Designing a minibinder for an Enterobacterales fimbrial protein

The binder covers a patch of strands and adjoining loops on a fimbrial protein from Enterobacterales, possibly a single domain of it. This surface mixes methionine and leucine with serine and threonine, and acidic residues lie along its margin. All structures and binding outcomes here come from computation, and none has been measured.

Target sequence: MWLRMKKPVALAVGVFLASTALAHAASTENYDISFSGQLDASPCHVDAPATIDLGEVMDSRIGAVSTSSKSPSSAVSWSVNFTDCPLDQQIQAVINGTAYQGNPVELVNQSTDNPAEGVGIAFWQRGQNILTPNKTPYTTIKAEDGTAMMLFTVGMVREDSSQAPKAGNVSTSGQLLITYL

Starting binder, 66 residues: SDLERLLRLLKSFAGARRTVKPRPDQTIINFQTRNAALRVVIRKDGTARATALSRDEERVFTFKLN

This is the structural model for those sequences.
Amino acid sequence: MWLRMKKPVALAVGVFLASTALAHAASTENYDISFSGQLDASPCHVDAPATIDLGEVMDSRIGAVSTSSKSPSSAVSWSVNFTDCPLDQQIQAVINGTAYQGNPVELVNQSTDNPAEGVGIAFWQRGQNILTPNKTPYTTIKAEDGTAMMLFTVGMVREDSSQAPKAGNVSTSGQLLITYL
Amino acid sequence: SDLERLLRLLKSFAGARRTVKPRPDQTIINFQTRNAALRVVIRKDGTARATALSRDEERVFTFKLN
């Protein structure tokens, strides 16, 4: 003779209904750009985010760039802060990385997992002047009160103005090479 | 005054990421948005310097706190 339990079904239903609310989180991709400082003769303390998240950018919003281009609205700012410097210390910095041979103002996309194609990464001083990697320094700044700040903008750009990029992941790494004058 | 200009500028950094670094002889406050950064350095004698960088502008303010 079988006895039927009357009440355990209500708890099981509650658990199943709760699990469906978690099906759709917002899609966010982190595109890591790793930067390190190099200290020469006169040390400042350098403080900057180790990664820059470029976010999701529509491929229709990505344009080609030249040495005279300003940063696109899709670019993000990246600040580098110097503290505990000698007074009036002059500071220079260069972005180092693997430049795209077809247009060396941009770094190549180094993603290996579903990579975007036809897309590179470019850098600007405050969004005004492009900083050619391995070549063009940020304008020399001076730590007048023992502190200084550089503002970069970083953005995705087309490798070829005549070809739409293929959507996918974007990732690159490089170095910020700091010289104390 | 430069303090009044700084206070108006701080409104544009509402909701910004903020970092405070107390040092023995100065306090350093950084603000970061998607498009701009602001650093305020306050020394022990009450003198202060603020540097604001945006995509197209640099502004520097010097003032004394009472």

Each trial makes one replacement in the binder and is compared with the parent, the best design so far.

Trial 1. Problem: What does A37T do in the binder's third strand? Solution: It is expected to reduce affinity. A37 rests against target M149, whereas the threonine variant cannot be placed on the target with confidence. A branched side chain may crowd this spot.

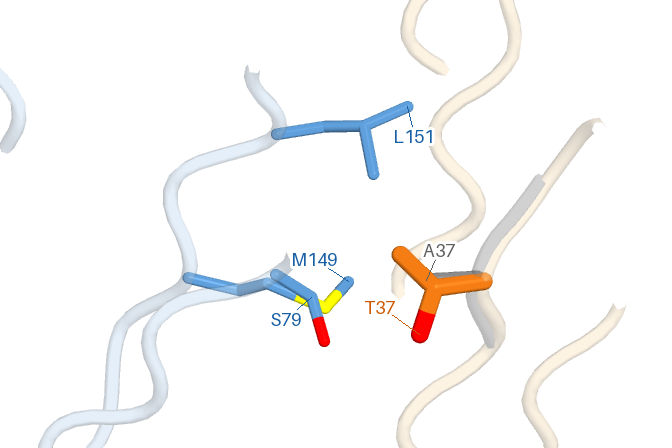
A37T laid onto the parent's pose near target S79, M149 and L151, with the old side chain gray, the new one orange and target residues blue. These views use one predicted model apiece and draw its polar contacts as dashes; only those that persist from model to model count as bonds in the text.

Trial 2. Problem: How does L53I fare in the fourth strand? Solution: Predicted binding is weaker. L53 lies against target R126, M149 and L151, but the variant has no reliable docked position. Since the two side chains are equally large and nonpolar, shape probably matters.

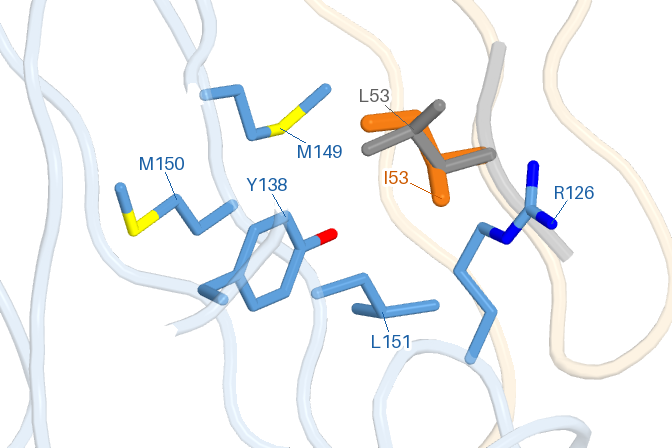
L53I beside target R126, M149, M150 and L151.

Trial 3. Problem: What follows from R34K in a binder loop? Solution: The predicted effect is neutral. Lysine loses the hydrogen bond to the backbone of target S74 but keeps the packing on V76 and the main-chain bonds to S77. The lost bond appears dispensable.

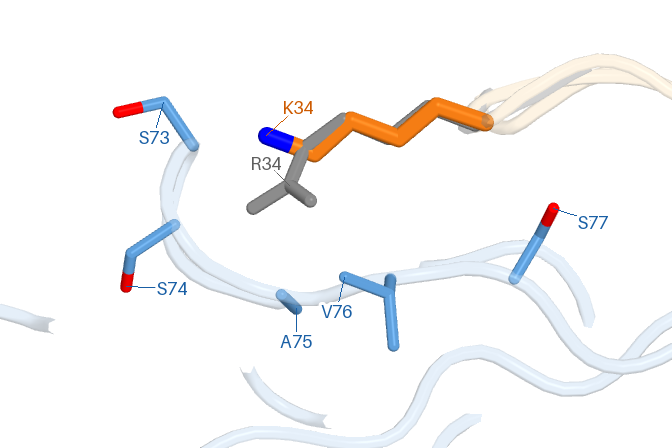
R34K near target S74, V76 and S77.

Trial 4. Problem: Does A36Q, in the third strand, alter binding? Solution: Predicted affinity stays about the same. Alanine only grazes target S77 and L151, and glutamine only S77. Binder Q32 loses a hydrogen bond to S77 at no evident cost.

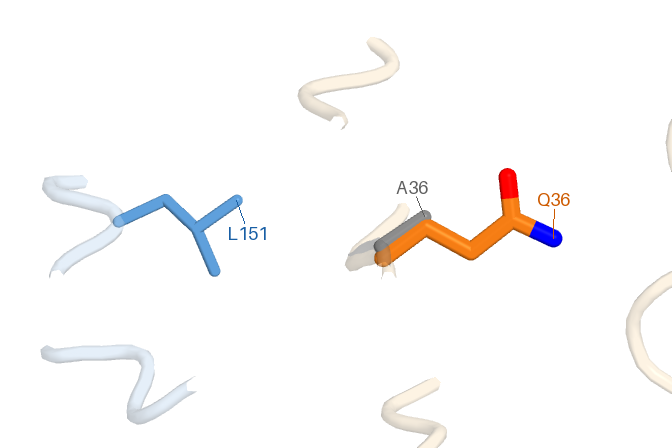
A36Q near target L151.

Trial 5. Problem: What happens with R39M, also in the third strand? Solution: Predicted binding is much stronger, and this variant becomes the parent. Arginine packs along target T147, A148 and M149, hydrogen bonding to T147 and the A148 backbone. Methionine gives up those bonds and settles against N81, T147 and M149. Elsewhere, binder R55 gains a main-chain bond with target G127, while Q32 loses a bond to S77. A flexible, uncharged chain plausibly fits here without the cost of stripping water from a charge.

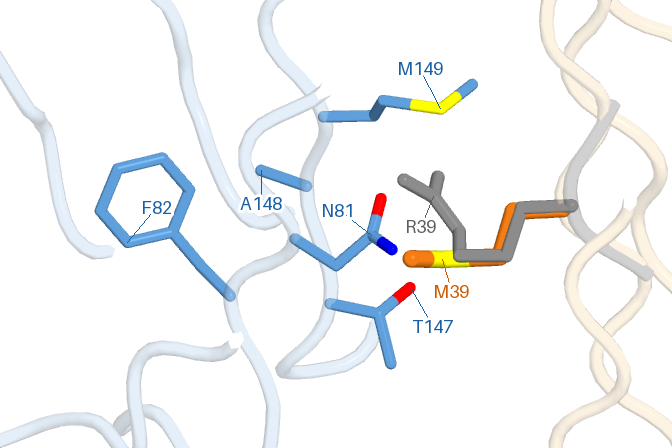
R39M among target N81, T147, A148 and M149.

Trial 6. Problem: What comes of Q32N in the second strand? Solution: Little change in affinity is expected. The shorter amide keeps the hydrogen bond to target S79 and loses one to the S77 backbone, while binder R55 adjusts its contacts. Either amide seems adequate.

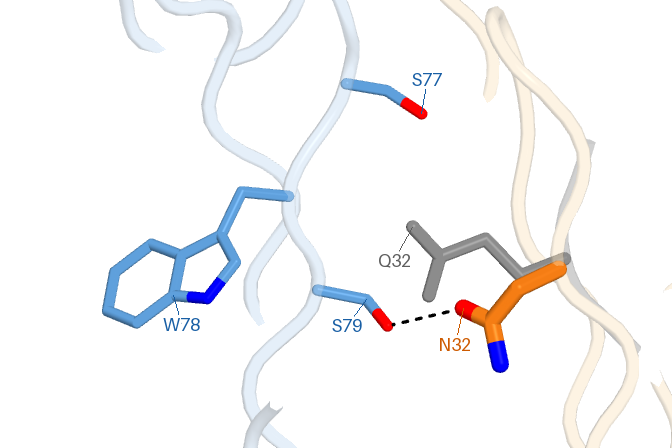
Q32N beside target S77 and S79.

Trial 7. Problem: How does R23D affect the first strand's hold? Solution: The predicted effect is negative. A salt bridge to target D84 gives way to a pair of neighboring negative charges. Binder K21 picks up a bridge to D84, apparently too little to offset the change.

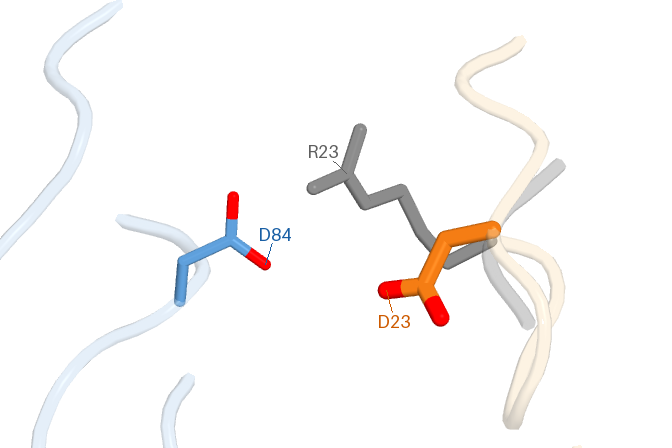
R23D opposite target D84.

Trial 8. Problem: What does L53F do? Solution: It is expected to reduce affinity sharply. In this parent, leucine contacts target M149, M150 and L151, and the ring adds R126. However, binder R55 loses hydrogen bonds to target S71, R126 and G127, gaining one to S73. The extra bulk may displace that loop.

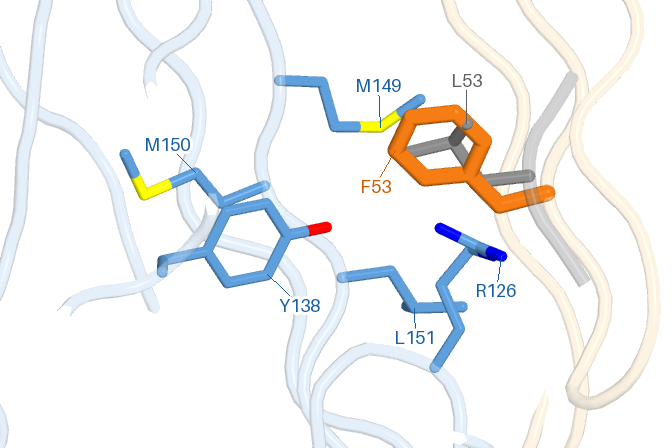
L53F beside target R126, M149, M150 and L151.

Trial 9. Problem: What is the result of L38Y in the third strand? Solution: Predicted binding is much weaker. Both side chains merely brush target M149, so the contacts offer no explanation.

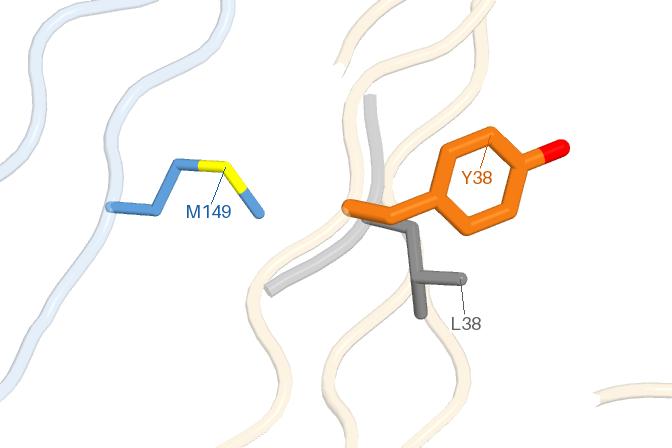
L38Y near target M149.

Trial 10. Problem: How does L53Y compare with the parent? Solution: The predicted effect is strongly negative. Tyrosine keeps leucine's partners, reaches target R126 and hydrogen bonds to the M149 backbone. New polar contacts also appear elsewhere, including a salt bridge from binder R43 to target D145. Yet R55 again loses its main-chain bonds to target R126 and G127, suggesting that a ring here unsettles the loop.

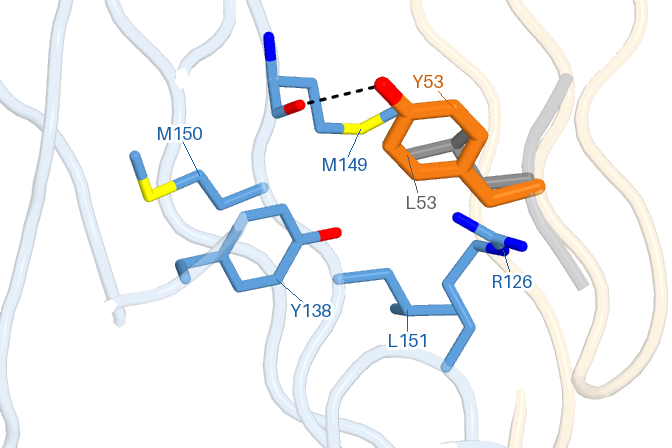
L53Y beside target R126, M149, M150 and L151.

Trial 11. Problem: What does A37I bring? Solution: Affinity is expected to fall. Isoleucine extends alanine's contact with target M149 to S79 and L151, but binder Q32 loses its bond to the S77 backbone and R55 leaves A75. As with threonine, the space may be too tight.

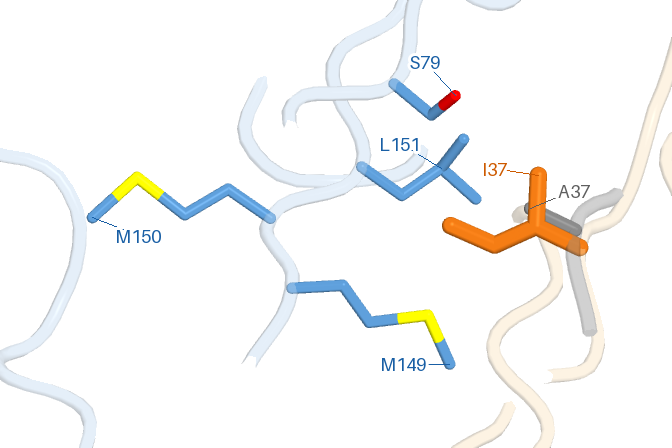
A37I among target S79, M149 and L151.

Trial 12. Problem: And A37F? Solution: Predicted binding is far weaker. Alanine's fit against target M149 is replaced by an uncertain binding arrangement. Every larger residue tried here does worse, which points to a close approach between the proteins.

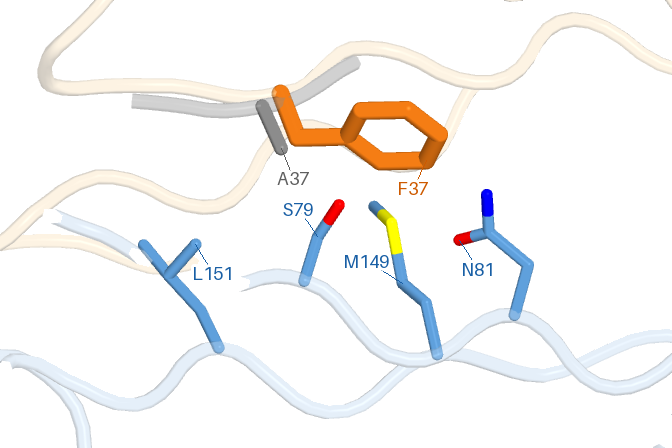
A37F near target S79, N81, M149 and L151.

Trial 13. Problem: Does R17Y, in the first strand, make a difference? Solution: The predicted effect is negligible. Arginine just skims target P49, and tyrosine makes no lasting contact with the target. This position probably lies outside the working interface.

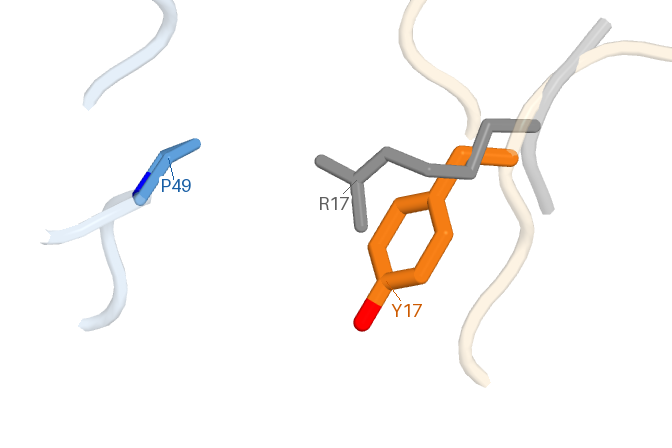
R17Y near target P49.

Trial 14. Problem: What follows from R49M in the fourth strand? Solution: It is expected to reduce affinity. Arginine forms salt bridges with target E144 and D145, whereas methionine only leans on D145. Despite some new contacts elsewhere, this acidic loop seems to favor a positive partner.

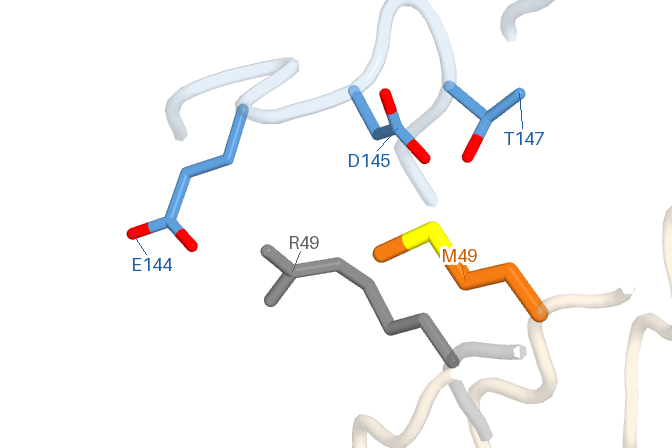
R49M near target E144, D145 and T147.

Trial 15. Problem: How does M39I fare? Solution: Predicted binding is weaker. Isoleucine retains target M149 but loses N81 and T147, and binder T51 also comes away from M149. Being nonpolar is apparently not enough without methionine's reach and flexibility.

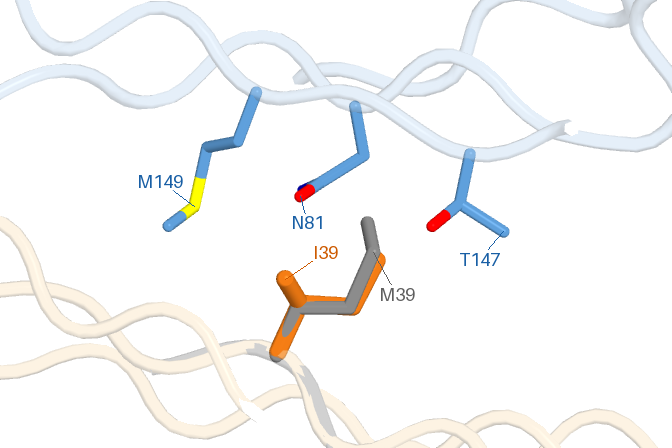
M39I, with the parent laid onto the new pose, near target N81, T147 and M149.

Trial 16. Problem: What does L38Q do? Solution: A large drop in affinity is predicted. Glutamine, like leucine, hardly meets target M149, so the contacts again leave the result unexplained. Side chains alternate along a strand, and with positions 37 and 39 facing the target, L38 may support the binder's own fold.

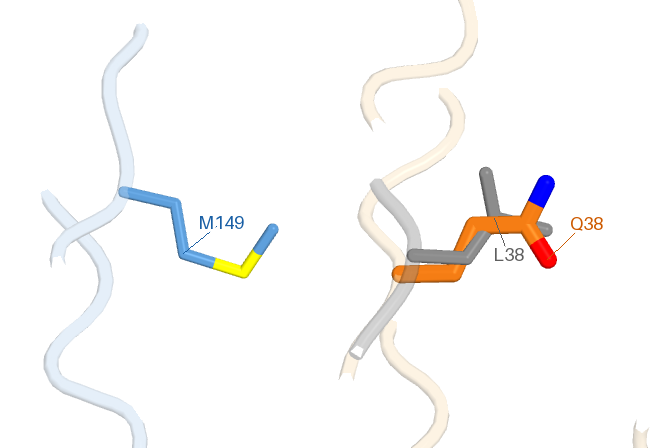
L38Q near target M149.

Trial 17. Problem: What happens with Q26R in the second strand? Solution: It is expected to enhance affinity, and the variant becomes the parent. Glutamine only brushes target D145 and T147, while arginine hydrogen bonds to the D145 backbone. Binder N30 also gains packing on target N81, and Q32 a bond to the S79 backbone. A long, positive side chain plausibly suits this acidic edge.

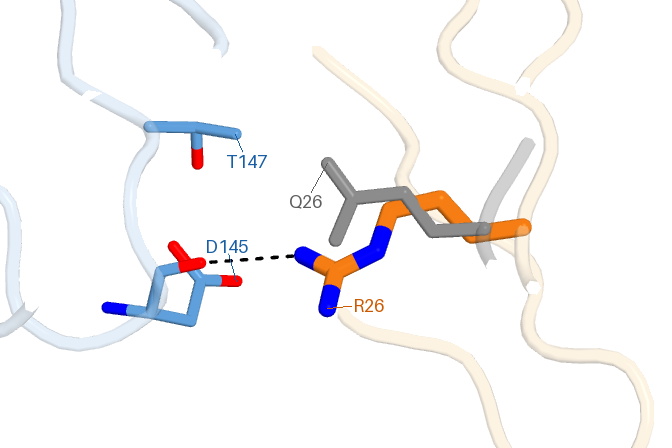
Q26R beside target D145 and T147.

Trial 18. Problem: What does the reversal M39R do in this parent? Solution: Predicted binding is much weaker. Arginine restores hydrogen bonds to target T147 and the A148 backbone, but neither it nor binder N30 now packs on N81. Binder R55 also loses contacts with target R126 and T153. As in trial 5, methionine's fit appears to outweigh arginine's hydrogen bonds.

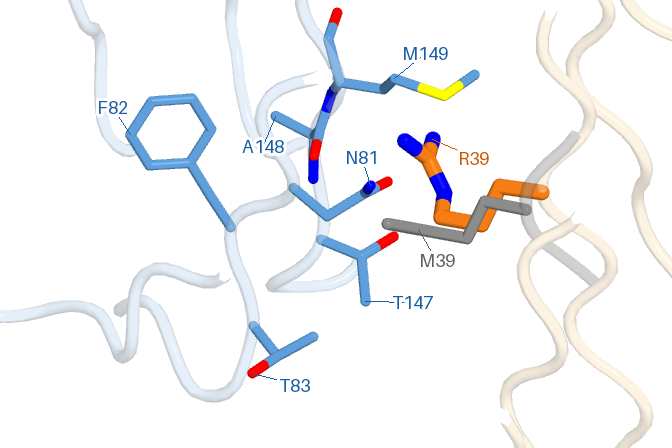
M39R among target N81, T147, A148 and M149.

The best design overall is Q26R+R39M. Its predicted binding is much stronger than that of the starting binder, and its interface is modelled with confidence.

Final sequence: SDLERLLRLLKSFAGARRTVKPRPDRTIINFQTRNAALMVVIRKDGTARATALSRDEERVFTFKLN

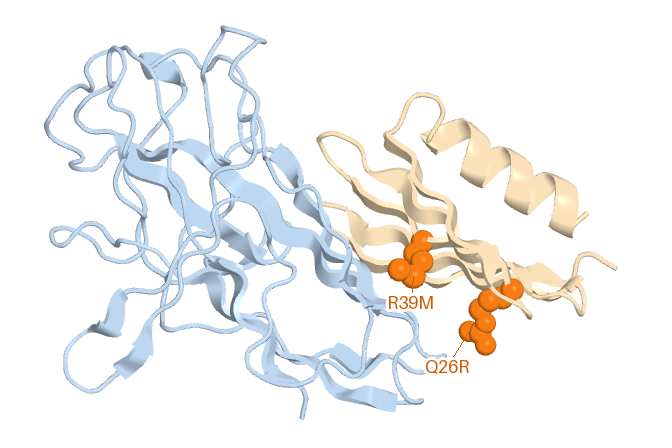
The final complex, with the target pale blue, the binder pale orange and the side chains of Q26R+R39M as orange spheres.

What the predictions favor against this target is a closely fitted, uncharged center around target M149. The binder supplies a small alanine at 37, a flexible methionine at 39 and a leucine at 53, with V41 and T51 packing alongside. At the acidic margin they favor positive side chains: binder R23 for target D84, R49 for E144 and R26 beside D145.

Binder R55 ties together the target loops around S71 and G127, and K21 pairs with target D47, though neither binder residue is varied in these trials. Binder positions 17, 32, 34 and 36 tolerate the replacements tried, and L38 is best kept despite its slight contact.

The predictions argue against larger residues at 37, isoleucine or aromatic rings at 53, arginine or isoleucine at 39, a negative charge facing target D84, and removing the positive charge at 49. Extra contacts alone do not ensure stronger predicted binding, especially when they come at the expense of those nearby.